# Trying replacements in a minibinder for an SDR family oxidoreductase

The target is an SDR family oxidoreductase from Pseudomonadota.

Target sequence: MGTINAAIEALAKAFAERGIDGGVQVNCVSPGAVMTGRRLAMLEKSAAARQVDVDTAKAGFLRQAGIKRFGAPEEIADLIAFSVSPSARWMTGTVLRMDGGEIRAV

Starting binder: GDDDDDLSPDEAAERAREEELFAVVRQAVLSALDLYPDIQFRLAVVELDDGTIFLALGTGSPNSPEAARAARDMVAERVESHGFQVSPIDDEQ

Structure prediction before any mutation:
Amino acid sequence: MGTINAAIEALAKAFAERGIDGGVQVNCVSPGAVMTGRRLAMLEKSAAARQVDVDTAKAGFLRQAGIKRFGAPEEIADLIAFSVSPSARWMTGTVLRMDGGEIRAV
Amino acid sequence: GDDDDDLSPDEAAERAREEELFAVVRQAVLSALDLYPDIQFRLAVVELDDGTIFLALGTGSPNSPEAARAARDMVAERVESHGFQVSPIDDEQ
């Protein structure tokens, strides 16, 4: 969302007022289309409504989104784990998108 | 911009929920730092494309993994008590 960067900055300022320099990192993770059980169920319902098999519904979704495949839950979990790990210590105040190159607003 | 002036009801509700999460996290982390002043917090707000929002939370300490876990658990409990989910943290490498 467009306002989440402002909220992240306000949180960082609140911690700085306590004299806590560099001890709190805040980022946002915004993943794209991941193949979860919930998404599979959604695709199955769509396929049934359209009287096509689920593979056809998946292909349609991918074509509309402009991506070659759905993300795996493990790929998103790895990004989240990295973002809260010491390896990400220089990363704060940003929004991380991981979406396979999804076409949103052009 | 235009986005700030004309939010739909759904967008306004989403923004309010995000603001609530950040306010709760702020209070929880400040409270934990009163008890555990050396803890490093690493926070990620996760926003899924279905509108789900939750907190991923990691902590570290130069001196005490136990204090880092206690601080993590304290923050997680407070955030969860306000109806938000906190993702498990496992970053003690």
């Amino acid at each position: 969302m467009g306002t989440i960067n402002a909220a992240i900055e306000a949180l960082a300022k609140a911690f700085a007022e306590r004299g806590i320099d560099g001890g709190v990192q805040v980022n946002c993770v915004s993943p794209g289309a991941v193949m979860t059980g919930r998404r599979l169920a959604m695709l199955e319902k769509s396929a049934a409504a359209r009287q096509v098999d689920v593979d056809t519904a998946k292909a349609g979704f991918l074509r509309q989104a402009g991506i070659k495949r759905f993300g795996a839950p493990e790929e998103i979990a790895d990004l989240i784990a990295f973002s809260v790990s010491p390896s990400a210590r220089w990363m704060t105040g940003t929004v991380l998108r991981m979406d396979g190159g999804e076409i949103r607003a052009v | 911009g235009d986005d700030d002036d004309d939010l739909s009801p759904d967008e306004a509700a989403e923004r309010a929920r995000e603001e609530e999460l950040f306010a709760v996290v702020r209070q929880a982390v400040l409270s934990a730092l009163d008890l555990y002043p050396d803890i490093q917090f690493r926070l990620a707000v996760v926003e899924l494309d279905d509108g789900t929002i939750f907190l991923a939370l990691g902590t570290g300490s130069p001196n005490s993994p136990e204090a880092a876990r206690a601080a993590r658990d304290m923050v997680a409990e407070r955030v969860e008590s306000h109806g938000f989910q906190v993702s498990p943290i496992d970053d003690e490498q």

All the structures and effects described here come from computation, not from experiment.

## Asp4 to Glu and Arg42 to Lys

Is the mutant with Asp4 to Glu and Arg42 to Lys a stronger binder? No, it is predicted to be weaker, so the starting design remains the running best.

Arg42, on the binder's first strand, lies against target Gln25, Val84, Ser85 and Pro86 and hydrogen-bonds to the Val84 backbone. Asp4, in the first helix, has no lasting contact. Both replacements preserve charge, yet the mutant cannot be placed reliably on the target, which leaves the cause unclear.

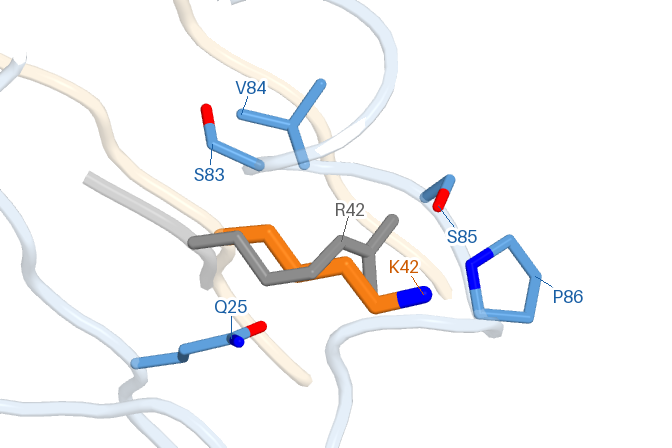
Arg42 to Lys near target Gln25, Val84 and Pro86, with the old side chain gray, the new one orange and target residues blue. Dashes in these pictures mark polar contacts in a single prediction; only those that persist from model to model count as bonds in the text.

## Glu14 to Gln, Arg26 to Phe and Phe54 to Tyr

May I ask whether Glu14 to Gln, Arg26 to Phe and Phe54 to Tyr are bad news for binding? No, they are very good news: predicted binding is far stronger, and this mutant becomes the running best.

In the binder's second helix, Arg26 touches target Leu11 and Ala14, whereas Phe26 also reaches Phe15 and Arg18. An aromatic ring plausibly suits this largely hydrophobic patch, and it removes a positive charge near Arg18. Binder Val45 also gains target Ile8. Tyr54 only grazes target Ile80, where Phe54 rested, and position 14 stays unengaged. Phe26 is the likeliest contributor, though it is not tested alone.

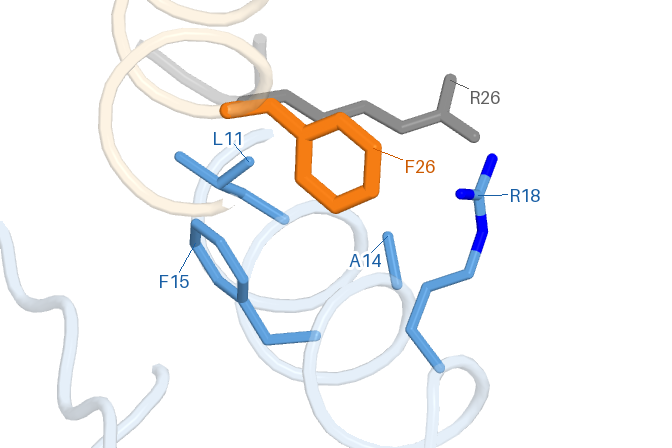
Arg26 to Phe beside target Leu11, Ala14, Phe15 and Arg18.

## Glu47 to Ala and Glu92 to Ala

Can you tell me whether Glu47 to Ala with Glu92 to Ala improves or worsens binding? Neither; the prediction looks neutral, and the running best stays.

Glu47, on the binder's first strand, hydrogen-bonds to target Val29 from backbone to backbone. Such a bond needs no particular side chain, and Ala47 keeps it. Loop position 92 makes no steady contact in either form.

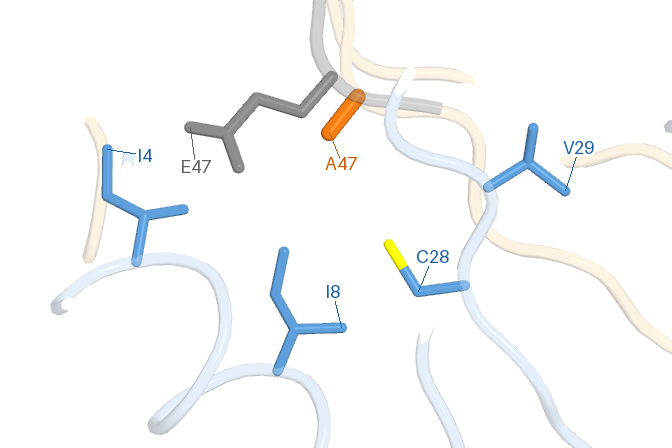
Glu47 to Ala near target Ile4, Cys28 and Val29.

## Val29 to Trp and Glu47 to Gln

Would you be so kind as to tell me whether the mutant with Val29 to Trp and Glu47 to Gln binds more tightly or more loosely than the running best? More loosely, the prediction says, so it is dropped.

Binder Val29, in the second helix, nestles against target Phe15 and Val24; Trp29 keeps only Val24, which binder Phe41 loses. Gln47 touches target Ile4 but gives up the backbone bond to target Val29, although binder Val46 gains that residue and Pro31. Tryptophan may be too bulky here, disturbing the neighboring strand.

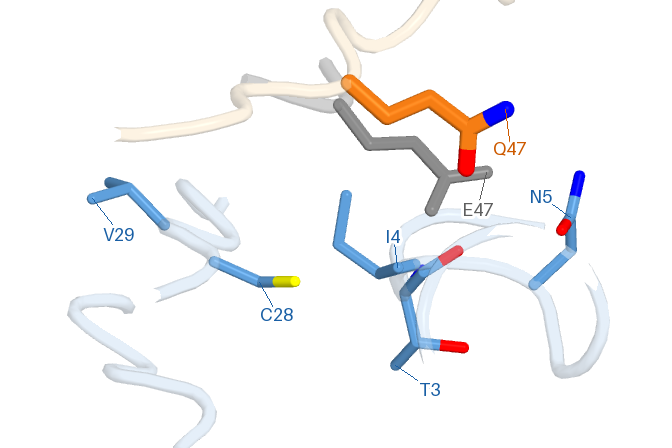
Glu47 to Gln near target Ile4, Cys28 and Val29.

## Glu18 to Leu and Ile39 to Val

Is the mutant with Glu18 to Leu and Ile39 to Val worse at binding than the running best? No, it is predicted to be equivalent, and it is not kept.

Leu18, in the binder's second helix, settles against target Ile4, which Glu18 only brushed. However, binder Phe22 loses Ile4, so one hydrophobic contact may simply replace another. Loop residue 39 skims target Gly23 either way. Small gains at target Ala81 and Ser85 bring no evident benefit.

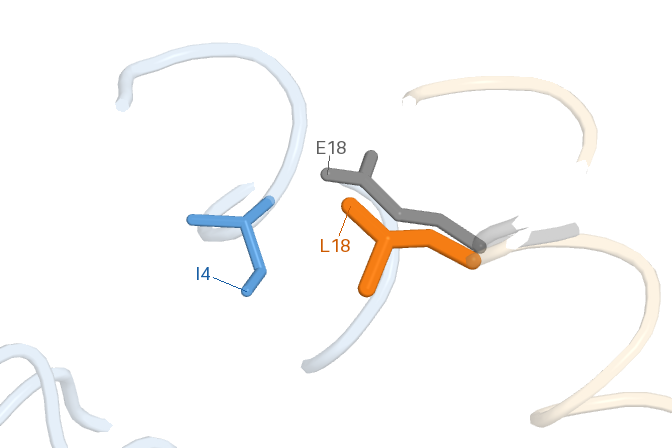
Glu18 to Leu beside target Ile4.

## Ala44 to Thr and Val46 to Phe

Do Ala44 to Thr and Val46 to Phe make a stronger binder? No, it is expected to bind about as well, and the running best stands.

Both lie on the binder's first strand. Ala44 has only glancing contacts, while Thr44 meets target Cys28, Val29 and Ser83, hydrogen-bonding to the serine. Phe46 adds target Val29 to the existing Ile80 contact. Losses may offset these gains: binder Glu47 no longer bonds to target Val29, Leu48 leaves target Pro31, and Phe22 leaves target Ile4.

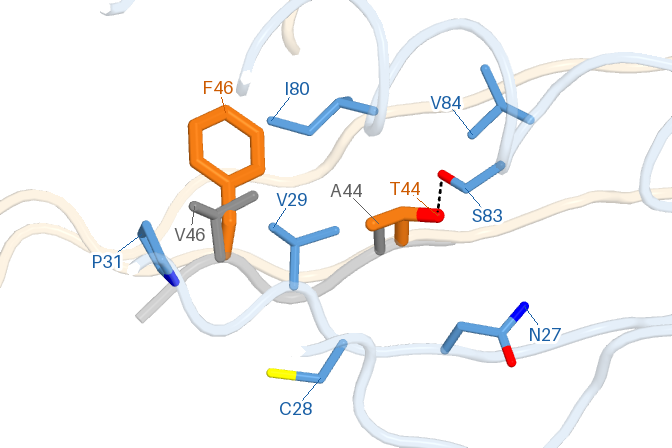
Ala44 to Thr and Val46 to Phe near target Val29, Ile80 and Ser83.

## Arg15 to Gln and Val29 to Gly

If you don't mind my asking, are Arg15 to Gln and Val29 to Gly bad news for binding? Yes, predicted binding weakens, and both are discarded.

Binder Arg15 rests on target Thr3, whereas Gln15 merely grazes Ala7. Gly29 has no side chain to meet target Phe15 and Val24, and glycine tends to destabilize helices. The second helix, which carries both replacements, seems to slip: its Phe22 trades target Ile4, Ala7 and Ile8 for Ala12.

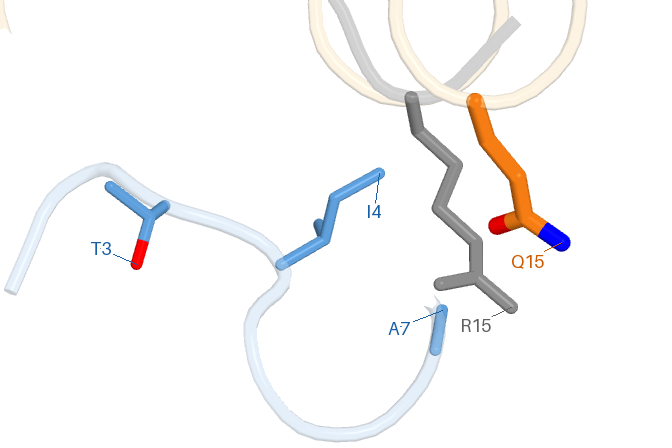
Arg15 to Gln near target Thr3, Ile4 and Ala7.

## Arg42 to Gln and Glu47 to Ile

Can you tell me whether Arg42 to Gln with Glu47 to Ile improves or worsens binding? Neither, as modelled, so the running best is unchanged.

Binder Gln42 keeps target Val84 but lets go of Gln25, Ser85 and Pro86. Ile47, a branched residue well suited to strands, retains the backbone bond to target Val29 and adds contacts with Ile4 and Cys28. Gain and loss may cancel, and arginine at 42 is apparently not indispensable.

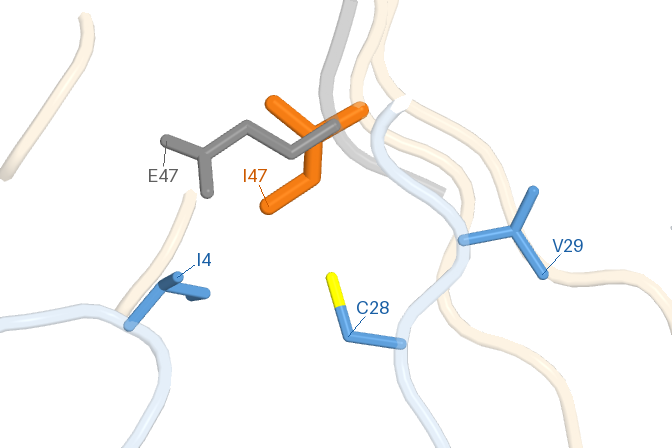
Glu47 to Ile beside target Ile4, Cys28 and Val29.

## Phe26 to Arg, Leu43 to Val and Val46 to Glu

Would you kindly say whether Phe26 to Arg, Leu43 to Val and Val46 to Glu tighten or loosen binding? Neither; predicted binding is about the same, and the mutant is set aside.

The binder, however, now sits differently. Arg26 abandons the helical patch that Phe26 covered, touching target Ala77 and forming a salt bridge with Asp78. Val43 keeps the backbone bond to target Asn27, loses the one to Gln25, and trades Val26 for Val84. Position 46 moves from target Ile80 to Ile20 and Val24. This tie therefore says little about these side chains in the original arrangement.

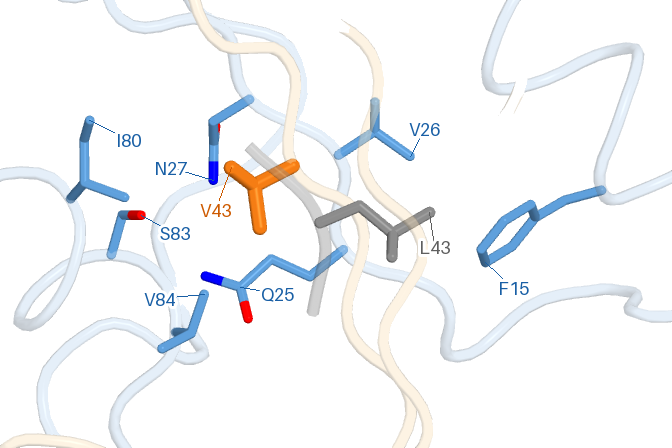
Leu43 to Val with target Gln25, Val26, Asn27 and Val84.

## Arg42 to Tyr and Ala44 to Val

Is the mutant with Arg42 to Tyr and Ala44 to Val worse at binding than the running best? Yes, it is predicted to be worse and is not carried forward.

Binder Tyr42 touches the same target residues as Arg42. Val44 presses on target Val29, Ser83 and Val84, which alanine only skimmed, and binder Leu43 gains target Phe15 and Val24. The contacts do not explain the decline; closer packing is no guarantee of improvement.

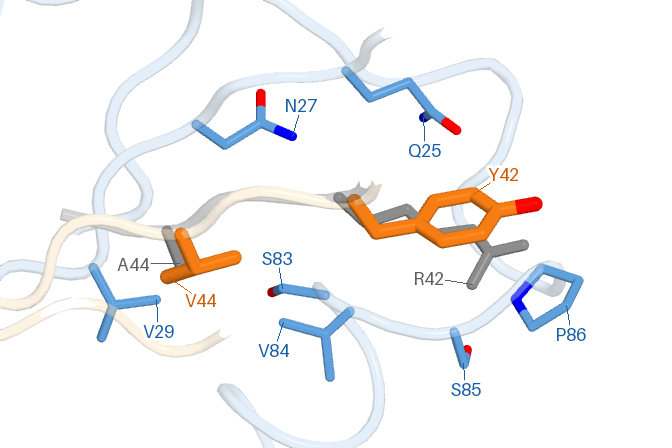
Arg42 to Tyr and Ala44 to Val near target Gln25, Val29, Ser83 and Val84.

## Arg42 to Tyr, Ala44 to Arg and Leu57 to Phe

Do Arg42 to Tyr, Ala44 to Arg and Leu57 to Phe give a stronger binder? No, predicted binding is far weaker, and all three are dropped.

The mutant has no dependable placement on the target. Tyr42 still allowed one in the previous mutant, so suspicion falls on the other two. Binder Ala44 faces target Asn27, Val29, Ser83 and Val84, where a long, charged arginine may not fit. Phe57 also adds bulk on the second strand, where leucine brushed target Val84.

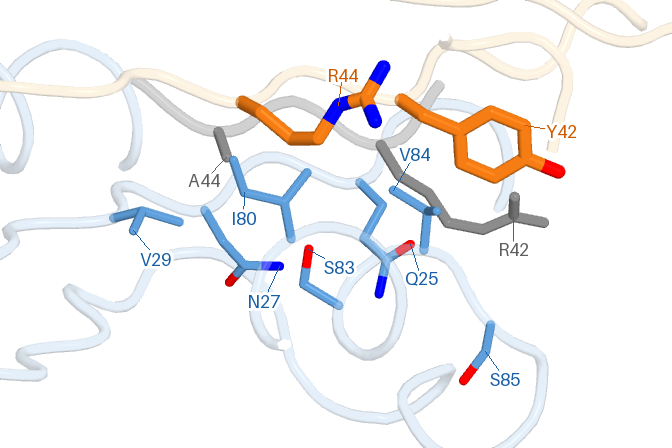
Arg42 to Tyr and Ala44 to Arg near target Asn27, Val29, Ser83 and Val84.

## Ala56 to Ser and Glu92 to Asp

Might I ask whether Ala56 to Ser and Glu92 to Asp are bad news for binding? No, the computed effect is neither good nor bad, and the running best remains.

On the binder's second strand, alanine and serine at 56 both just skim target Ile80 and Val84, so the added hydroxyl seems to find no partner. Position 92 still has no lasting contact.

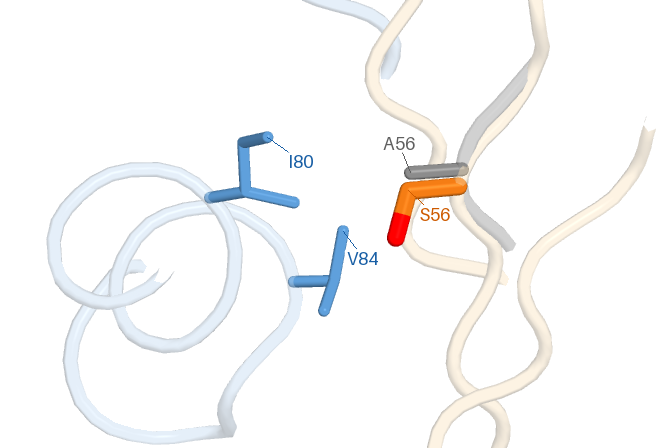
Ala56 to Ser near target Ile80 and Val84.

## Leu33 to Ile and Glu92 to Asp

Can you tell me whether Leu33 to Ile with Glu92 to Asp improves or worsens binding? Neither; it looks neutral in the prediction and is not adopted.

Leucine and isoleucine at 33, late in the binder's second helix, both rest on target Ile20, as befits their similar size and hydrophobicity. Binder Glu18 gains target Ile4, while Asp92 remains unengaged.

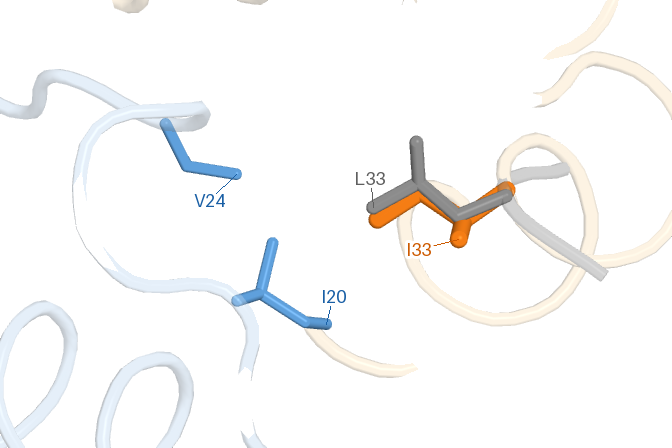
Leu33 to Ile near target Ile20 and Val24.

## Gly58 to Ser and Asp91 to Asn

Would you be so kind as to say whether Gly58 to Ser with Asp91 to Asn makes binding tighter or looser? Tighter, by prediction, and this mutant becomes the running best.

Gly58, on the binder's second strand, hardly reaches target Val84. Ser58 sits against it and hydrogen-bonds to its backbone, plausibly because serine offers a hydroxyl with little bulk. Binder Asp50 also gains a backbone hydrogen bond to target Arg38. Loop position 91 has no steady contact before or after, making Ser58 the likelier, though unproven, cause.

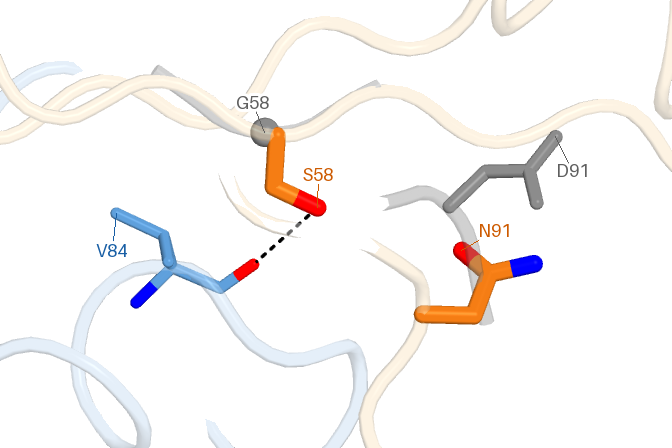
Gly58 to Ser and Asp91 to Asn, with target Val84.

## Phe26 to Trp and Ile89 to Tyr

Is the mutant with Phe26 to Trp and Ile89 to Tyr worse at binding than the running best? No, it is predicted to be equivalent, and neither replacement is kept.

Binder Trp26 holds target Phe15 and Arg18 but exchanges Leu11 and Ala14 for Gly19. Binder Phe22 shifts too, from target Ile4 and Ala7 to Ala12 and Phe15, and binder Arg15 loses target Thr3. Loop residue Tyr89 adds target Ile80 and Ala81 to Val84. The larger rings seem to redistribute contacts without net benefit.

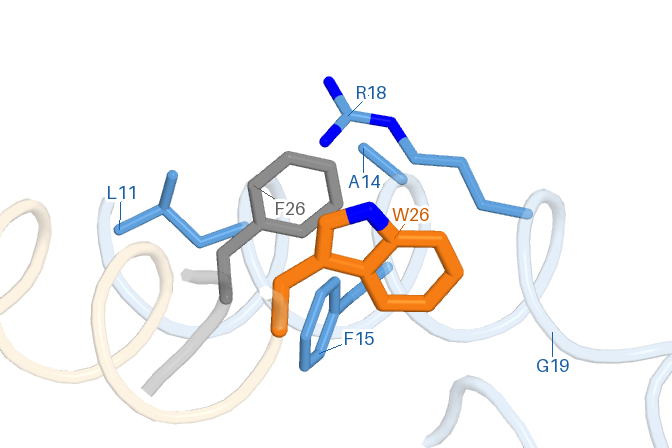
Phe26 to Trp near target Leu11, Phe15, Arg18 and Gly19.

## Val25 to Trp and Phe26 to Tyr

Is the mutant with Val25 to Trp and Phe26 to Tyr a stronger binder? No, it is predicted to be weaker, so the running best stays.

Binder Val25 only brushes target Phe15, while Trp25 reaches Leu11, Phe15, Val24 and Val26. Yet Tyr26 loses target Arg18, binder Arg42 loses target Gln25, and binder Asp50 loses its backbone bond to target Arg38. Tryptophan may wedge the partners apart, though the tyrosine could also contribute.

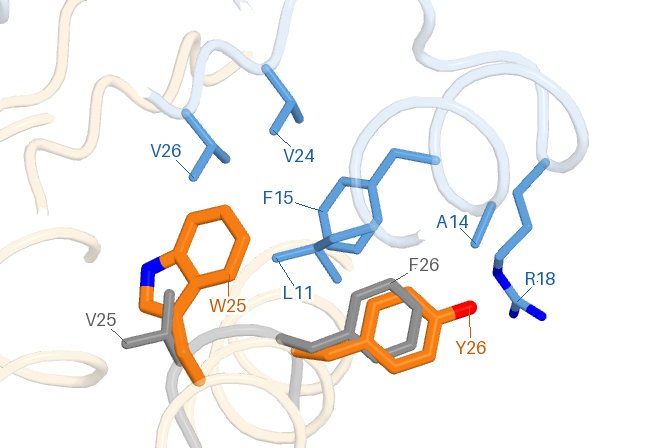
Val25 to Trp and Phe26 to Tyr near target Leu11, Phe15, Arg18 and Val24.

## What this target wants from a binder

The best design overall carries Glu14 to Gln, Arg26 to Phe, Phe54 to Tyr, Gly58 to Ser and Asp91 to Asn. Its modelled interface is confident, and it is predicted to bind far better than the starting design.

Final binder: GDDDDDLSPDEAAQRAREEELFAVVFQAVLSALDLYPDIQFRLAVVELDDGTIYLALSTGSPNSPEAARAARDMVAERVESHGFQVSPIDNEQ

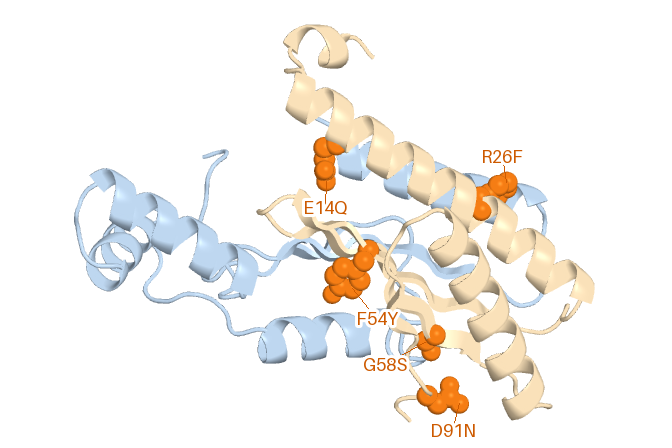
The final complex, with the target pale blue, the binder pale orange and side chains that differ from the start as orange spheres.

The predictions favor a hydrophobic helix face against the target's helix: binder Phe22 on target Ile4, Ala7, Ile8 and Leu11, and binder Phe26 on target Leu11, Ala14, Phe15 and Arg18. Modest aliphatic side chains suit binder positions 25, 29 and 33.

They also favor a strand, binder residues 41 to 47, paired through its backbone with target Gly23, Gln25, Asn27 and Val29. Position 47 tolerates Ala or Ile when that pairing survives, and position 44 suits Ala or Thr. Around target Val84, the preferred set is binder Arg42, a small hydrogen-bonding Ser58 and a hydrophobic Ile89. Acidic binder residues Asp49 and Asp50 complement target Arg39 and Arg38.

The predictions argue against tryptophan at binder positions 25 and 29, glycine at 29, lysine or tyrosine at 42, and valine or arginine at 44, although each was tried only alongside other replacements. Above all, they favor added contacts that leave the existing helix packing and strand pairing intact.